# Antibody mutations at the surface of a LuxR family regulator

The site addressed here mixes two kinds of chemistry: tryptophan, leucine and isoleucine side chains that favor burial lie beside charged groups that need water or a polar partner. A binder has to cover the first kind without stranding the second. The target is a LuxR family transcriptional regulator from Alcaligenaceae, possibly a single domain of it, and the binder is an antibody Fv. All structures and binding changes below come from computation on predicted interfaces, and none is measured.

Target sequence: MQRPSAPTELAELAGTPPAAPPKPLSQRERTCLHWAAVGKTSWETSLILGVSEHTVNFHLKNACRKLGVRTRRAAVVAALQRGVLGPLTDAPAPHS

Starting Fv: VH: QVQLQQWGAGLLKPSETLSLTCAVYGGSFSDTLWSWIRQPPGKGLEWIGEIYEGIPTNYNPSLKSRVTISVDTSKNQFSLKLSSVTAADTAVYYCARKLLRRRINTIYNWGQGTLVTVSS VL: DVVMTQSPLSLPVTPGEPASISCRSSQSLVNSDGDNQLDWYLQKPGQSPQLLIYLASERASGVPDRFSGSGSGTDFTLKISRVEAEDVGVYYCMQNHVAPSTFGQGTKVEIK

The predicted pose of the binder on its target:
Amino acid sequence: MQRPSAPTELAELAGTPPAAPPKPLSQRERTCLHWAAVGKTSWETSLILGVSEHTVNFHLKNACRKLGVRTRRAAVVAALQRGVLGPLTDAPAPHS
Amino acid sequence: QVQLQQWGAGLLKPSETLSLTCAVYGGSFSDTLWSWIRQPPGKGLEWIGEIYEGIPTNYNPSLKSRVTISVDTSKNQFSLKLSSVTAADTAVYYCARKLLRRRINTIYNWGQGTLVTVSS
Amino acid sequence: DVVMTQSPLSLPVTPGEPASISCRSSQSLVNSDGDNQLDWYLQKPGQSPQLLIYLASERASGVPDRFSGSGSGTDFTLKISRVEAEDVGVYYCMQNHVAPSTFGQGTKVEIK
């Protein structure tokens, strides 16, 4: 099935409001996503941040909801695409 | 292998601030919680707190209002400050290296210990 | 805080005989990955503690195989199959599942 290229694209562009800014993530939500993006589990993140694992999972769930995705992996990707996480390469490199 | 060497003043008066430093040799700082533990004479071990790669993490709630742990990564050192000491703070203080990675959260290395005595 | 209870607190032993130390936690130490976050340490007289067992049952590097750990959830055991004179000291269990990390009271193992 091919989309009609001209009328549908024009109707979508004409009816589409200007891109809204991303819904803001809280500082706590960004921090939990940072550690998820680096590969830490919620348990590890809880020990790094000094909060309960339940609290970490709560923030990640809220981040998913605000980003419109169902999984924390998708939330990490969405947050990176929107530029709401800092560069992950600035963390100390793991090296043996 | 990894070695921890600690130092600081061992005799304090009440109300002074305990200050200890721990240097780390032969190890990586990644995936590491830098911990302090103490042991009153003839008694058991008490976890004081720990810091993850320069980010404050956890302090024992019974000590939290008086404790500061800090890291100087340029010197591979971390420190403990405990304010407003009393005789109850007399103990051997240990620095420790705890690895946090994958499924492990375990102290692998301990410093030699520093006896801190708070005079009455 | 998670309360860690060791028994016995004093354990006189004859060299060559087995020894067993119990550690019980006030709540489960199993993390979300299914791992028991319980470590065992030995503090020999005049020394800093040293790691014996981690994840309830894994021996640390250089620890003799006469030491073994077992248990899950809230009940854990350290066994020494044949006690040697160098095994004297105070044995501590430690939970690292939730902050603050907490220790058992210690079990003093000594030669009778």

Heavy and light chain residues carry the prefixes H: and L:, while target residues have none. Numbering is sequential along each chain and follows no antibody scheme.

In the starting model, CDR-H2 lies against the target's W35, L47 and I48, and CDR-H3 covers W43, E44, L47 and I48, all helical residues. H:D31 forms a salt bridge with K40 in a target loop, and the light chain meets W43 and E53. Each mutant is built on the running best and compared with it.

## 1. H:Y52E + H:I55M

H:Y52E + H:I55M ranks far lower than the starting design. Before mutation, these CDR-H2 residues both rest on W35, and H:Y52 also reaches I48. The mutant has no reliable pose, so its contacts are unknown. A carboxylate is plausibly a poor replacement for an aromatic ring on this nonpolar patch, although the methionine may contribute too.

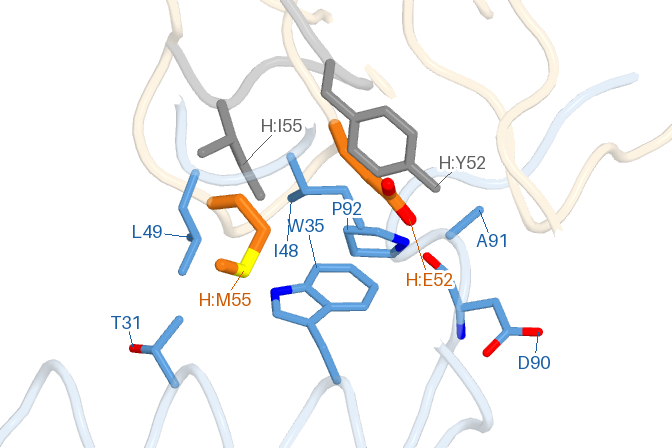
H:Y52E + H:I55M is shown near W35, I48 and L49, with old side chains gray, new ones orange and target residues blue. Each close-up shows one of several predicted models, with close polar atoms joined by dashes; the text counts only contacts that most of the models share.

## 2. H:R101Q

With H:R101Q, predicted binding is essentially unchanged. This CDR-H3 residue only grazes E44, whether as arginine or glutamine, so its positive charge seems to add little despite the nearby acid. H:T57 also loses its contact with I48 at no evident net cost. The mutation is not kept.

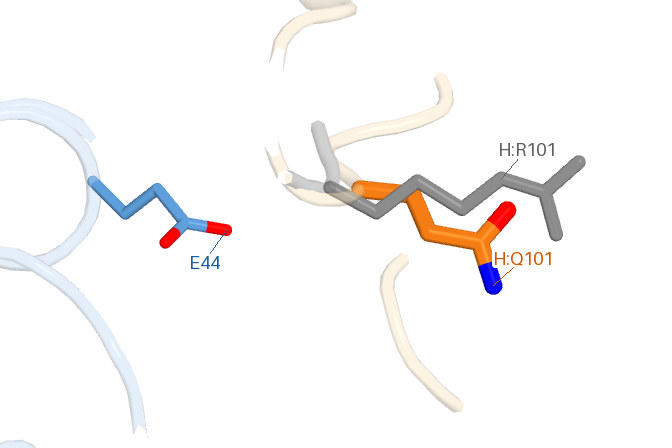
H:R101Q is shown with the target's E44.

## 3. H:S28K

H:S28K comes out level in the prediction. Neither serine nor lysine makes a persistent target contact from this CDR-H1 position, which probably explains why the added length and charge make little difference. The starting design remains the running best.

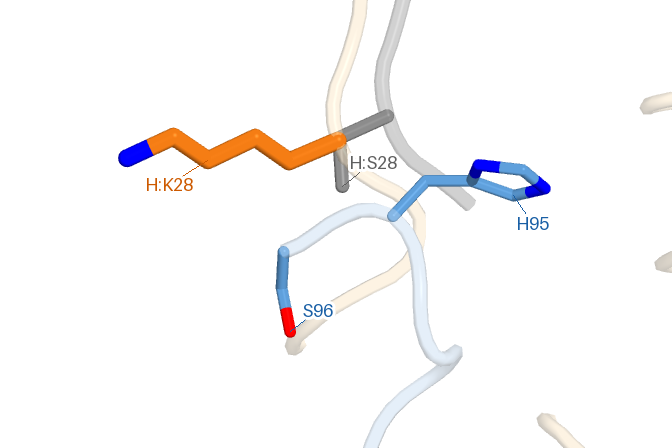
H:S28K is shown with the target's H95 and S96.

## 4. H:Y52L + H:N58R

The pair H:Y52L + H:N58R underperforms badly in silico. It replaces the ring lying on W35 and I48, along with the CDR-H2 asparagine that hydrogen bonds to the L47 backbone, and no trustworthy pose results. Leucine stays nonpolar but lacks tyrosine's flat face, while arginine may be too long for a close backbone contact. Either change could be responsible.

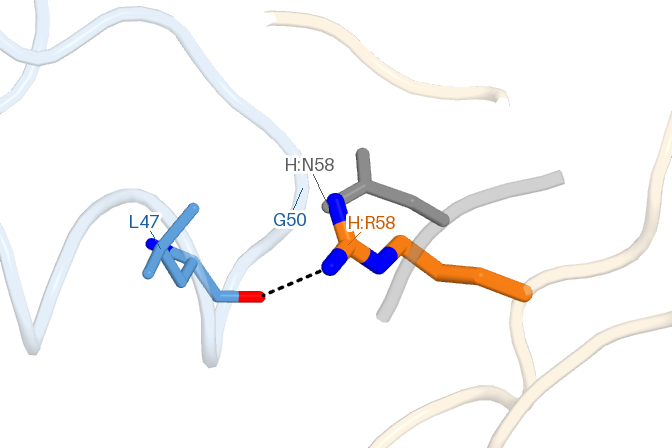
H:N58R is shown with the target's L47 and G50.

## 5. H:Y52R + H:T57N

H:Y52R + H:T57N is far inferior by the score. The original residues both lie against I48, with the tyrosine also on W35, and the more polar mutant cannot be placed with confidence. Glutamate, leucine and arginine at H:52 have now each accompanied a large predicted loss. This suggests a need for the aromatic ring, though a second mutation is present every time.

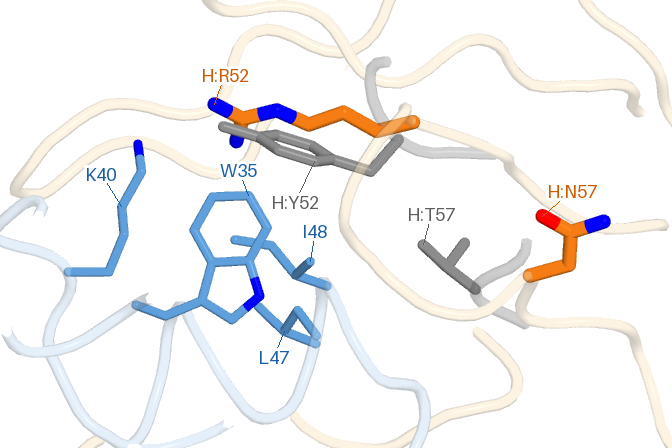
H:Y52R + H:T57N is laid onto the earlier design's pose, with W35, K40, L47 and I48 drawn.

## 6. L:H97L

L:H97L ranks about the same as the running best. This CDR-L3 residue hydrogen bonds to W43 through its own backbone, and leucine preserves that bond. A main-chain contact can survive a side-chain swap as long as the loop keeps its shape, which likely accounts for the tolerance. Histidine stays.

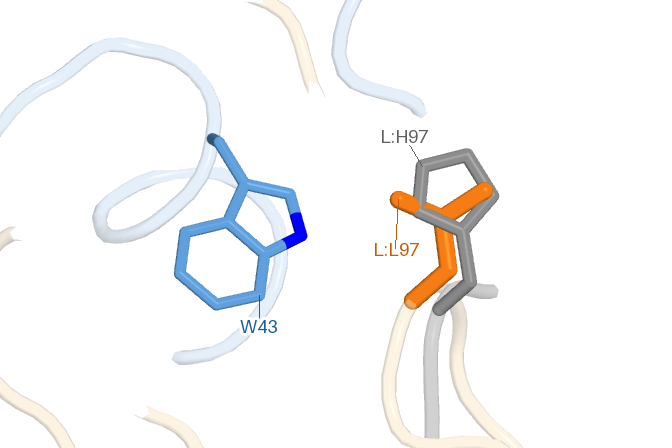
L:H97L is shown with the target's W43.

## 7. H:R102L

H:R102L leaves predicted binding about where it was. The backbone hydrogen bond from this CDR-H3 position to E44 persists, so the arginine side chain appears dispensable. New backbone hydrogen bonds link H:L100 to K40 and H:R103 to E44, yet they bring no net gain. The mutation is not carried forward.

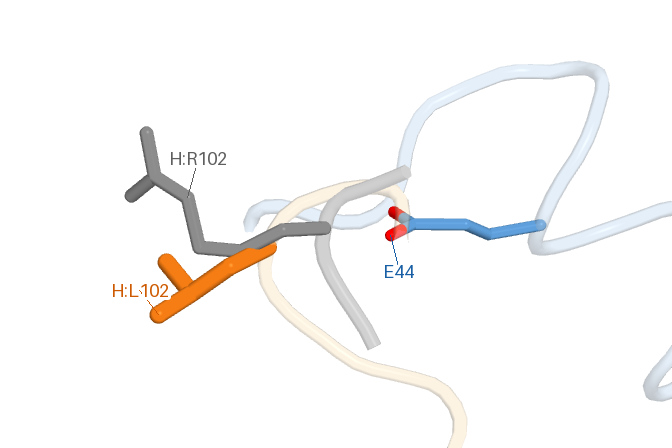
H:R102L is shown with the target's E44.

## 8. H:L100D

H:L100D comes out far behind in the prediction. The leucine in CDR-H3 nestles among W43, E44, L47 and I48, whereas the aspartate mutant yields no dependable pose. This single mutation ties the loss to H:100. Aspartate probably gives up nonpolar contact while placing a charge where it is costly to bury, close to the like charge of E44.

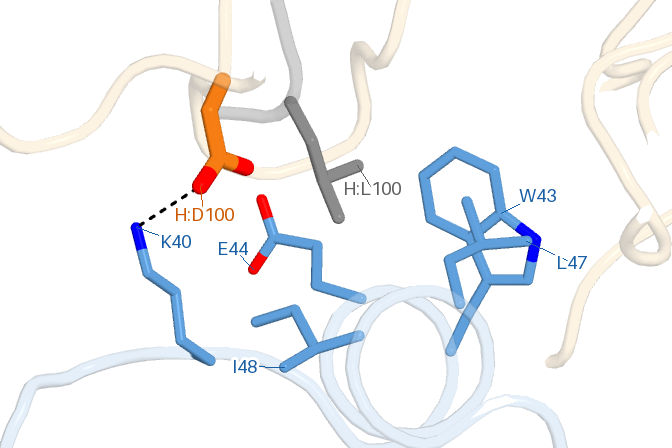
H:L100D is shown with K40, W43, E44, L47 and I48 of the target.

## 9. L:N31F

Predicted binding is reduced by L:N31F. The CDR-L1 asparagine sits against W43, and phenylalanine might in principle stack on that indole, but the mutant's pose is uncertain. The ring may be too bulky for the space, or the asparagine may help shape the loop. The starting design is retained.

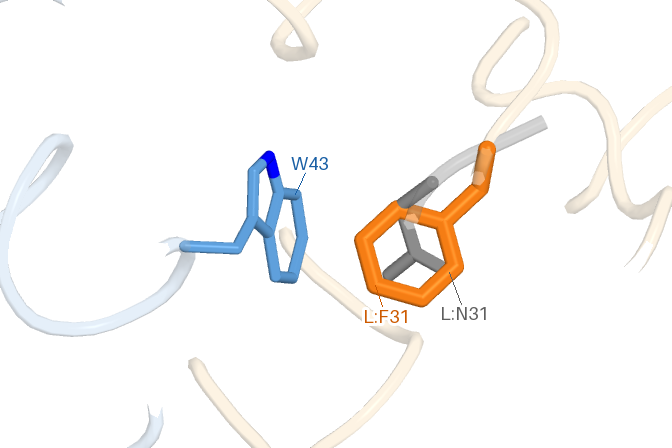
L:N31F is shown with the target's W43.

## 10. H:I55G

H:I55G outperforms the starting design in silico and becomes the running best. The isoleucine's contact with W35 disappears, and glycine makes no lasting contact of its own. However, the pose shifts: H:P56 settles on W35 and I48, H:Y52 gains a hydrogen bond to K40, and H:T57 leaves I48. Removing a branched side chain and freeing the backbone may let CDR-H2 seat better, with proline taking over the nonpolar contact.

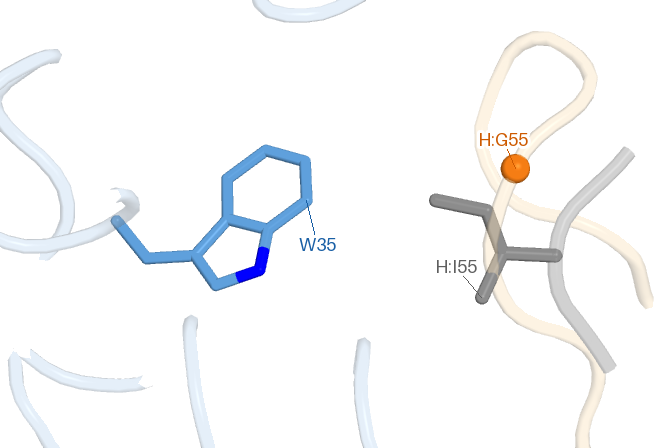
H:I55G is shown with the target's W35.

## 11. L:D33N

L:D33N is on a par with the running best by the score. The CDR-L1 aspartate merely brushes T41, and asparagine has no steady contact, so the charge seems unimportant. The backbone hydrogen bond from L:H97 to W43 also disappears without an evident penalty. The running best still carries H:I55G alone.

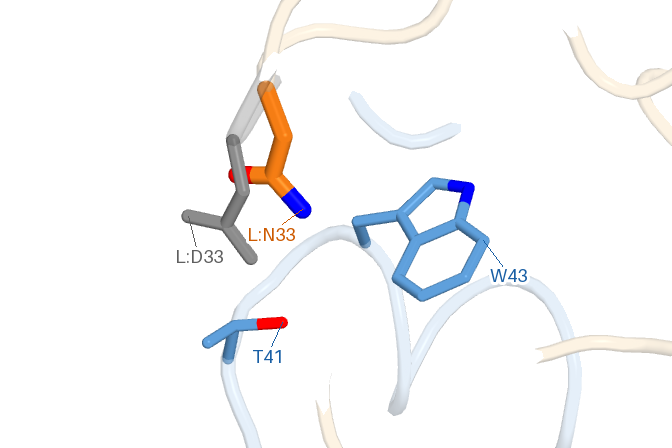
L:D33N is shown with the target's T41 and W43.

## 12. H:L33F

H:L33F comes out ahead in the prediction and joins H:I55G in the running best. Leucine at this CDR-H1 position has no consistent target contact, but phenylalanine reaches L47 and I48. The pose shifts again, and H:N58 trades simple packing against G50 for hydrogen bonds to the backbone of L47, I48 and G50. Meanwhile, H:L100 loses contact with L47. The larger ring likely fills space over the aliphatic patch, and the repositioned asparagine may add to the gain.

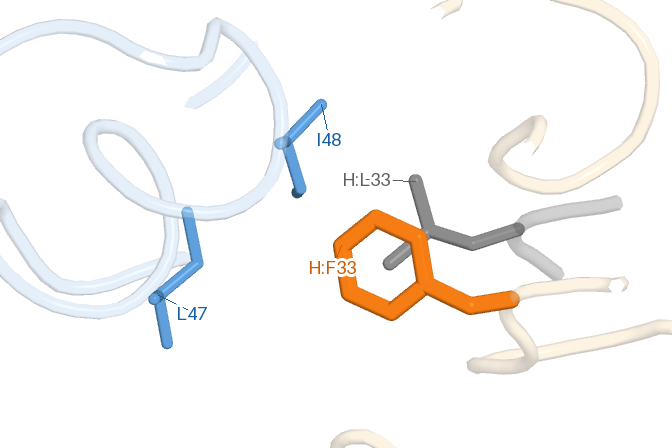
H:L33F is shown with the target's L47 and I48.

## 13. H:G55S + L:S32Y

H:G55S + L:S32Y sharply reduces predicted binding and is discarded. In CDR-L1, the serine's hydrogen bond to E53 gives way to tyrosine lying against E53 and H54. In CDR-H2, glycine's faint contact with P94 is lost, and serine makes no steady one. The L:H97 backbone bond to W43 also goes, although mutant 11 tolerates that. The cost may come from depriving E53 of a polar partner, from restricting CDR-H2, or from both.

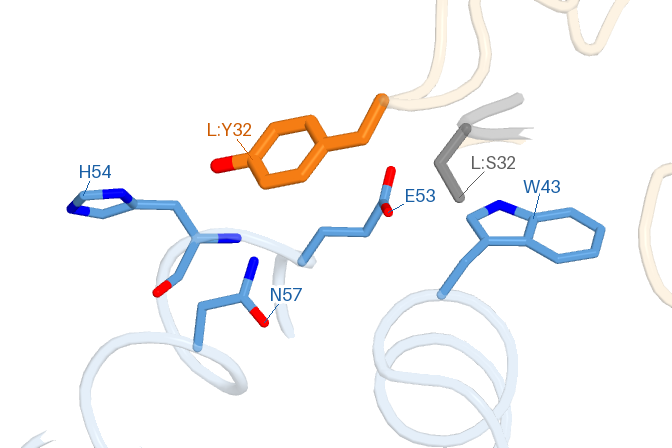
L:S32Y is shown with W43, E53, H54 and N57 of the target.

## 14. H:R103H + L:D35Y

H:R103H + L:D35Y is superior by the score, and both mutations enter the running best. H:103 in CDR-H3 only skims W43 before and after, and L:35 in CDR-L1 makes no regular target contact in either form. Elsewhere, H:L100 gains a backbone hydrogen bond to K40, but that bond also appears in mutant 7 without benefit. The contacts therefore do not explain the gain, and neither mutation can be credited alone.

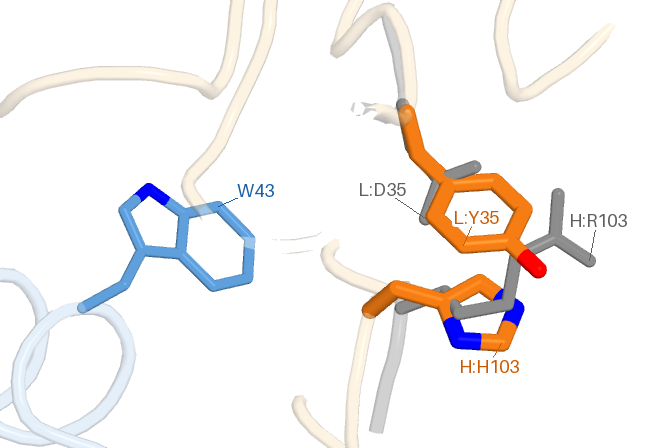
H:R103H + L:D35Y is shown with the target's W43.

## 15. H:L100K

H:L100K ranks far below the running best. The leucine now lies against E44 and I48 and bonds to K40 through its backbone, while the lysine mutant has no credible pose. Lysine could in principle pair with E44, yet like aspartate it brings a large predicted loss. The position appears to need nonpolar bulk and to reject charge of either sign.

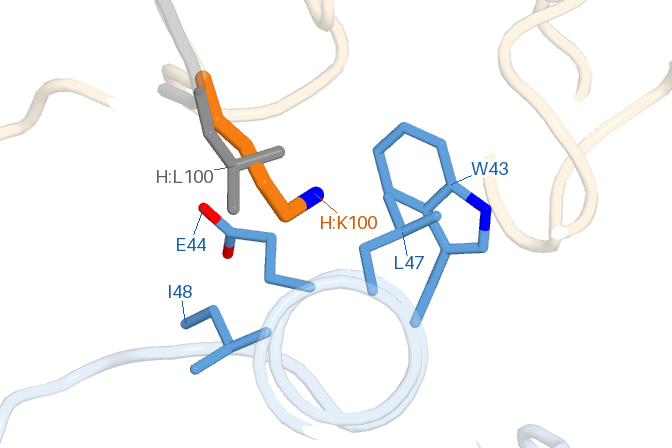
H:L100K is laid onto the earlier design's pose, with W43, E44, L47 and I48 drawn.

## The best design

The best design overall is mutant 14, which carries H:L33F + H:I55G + H:R103H + L:D35Y. Its predicted binding is greatly improved over the start, and its modelled interface is of moderate confidence.

Final Fv: VH: QVQLQQWGAGLLKPSETLSLTCAVYGGSFSDTFWSWIRQPPGKGLEWIGEIYEGGPTNYNPSLKSRVTISVDTSKNQFSLKLSSVTAADTAVYYCARKLLRRHINTIYNWGQGTLVTVSS VL: DVVMTQSPLSLPVTPGEPASISCRSSQSLVNSDGYNQLDWYLQKPGQSPQLLIYLASERASGVPDRFSGSGSGTDFTLKISRVEAEDVGVYYCMQNHVAPSTFGQGTKVEIK

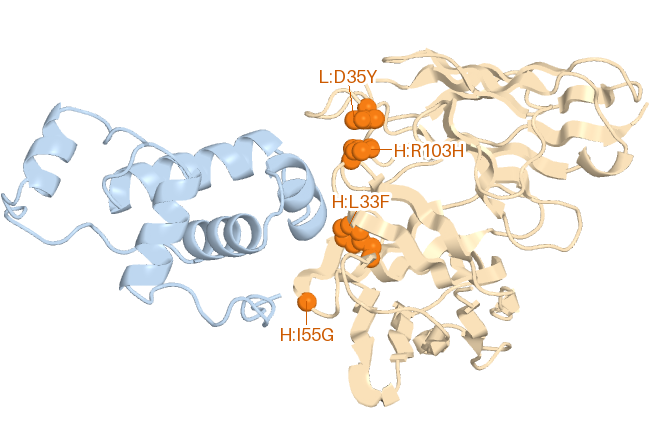
The whole final complex is shown with the target pale blue, the binder pale orange and the side chains that differ from the start as orange spheres.

## What the predictions favor at this site

The predictions favor nonpolar cover over the target's W35, L47, I48 and L49. Leucine at H:100 and phenylalanine at H:33 have direct support from single mutations, while the case for tyrosine at H:52 rests on double mutants. Glycine at H:55 is preferred to isoleucine, apparently because it lets H:P56 lie on this patch.

Compact polar residues serve the surrounding surface in the final model. H:D31 pairs with K40, H:N58 bonds to the backbone of L47, I48 and G50, and L:S32 bonds to E53. H:N105, L:N31, L:Q37 and L:H97 surround W43. The side chains at H:28, H:101, H:102, L:33 and L:97 tolerate the substitutions tried, and the pair H:H103 and L:Y35 is favored for reasons that remain unclear.

The predictions argue against charge at H:100 and against phenylalanine at L:31. Less directly, they discourage replacing H:Y52, or changing H:G55 and L:S32 together. The design they prefer keeps uncharged side chains on the nonpolar patch and places small polar groups around its rim.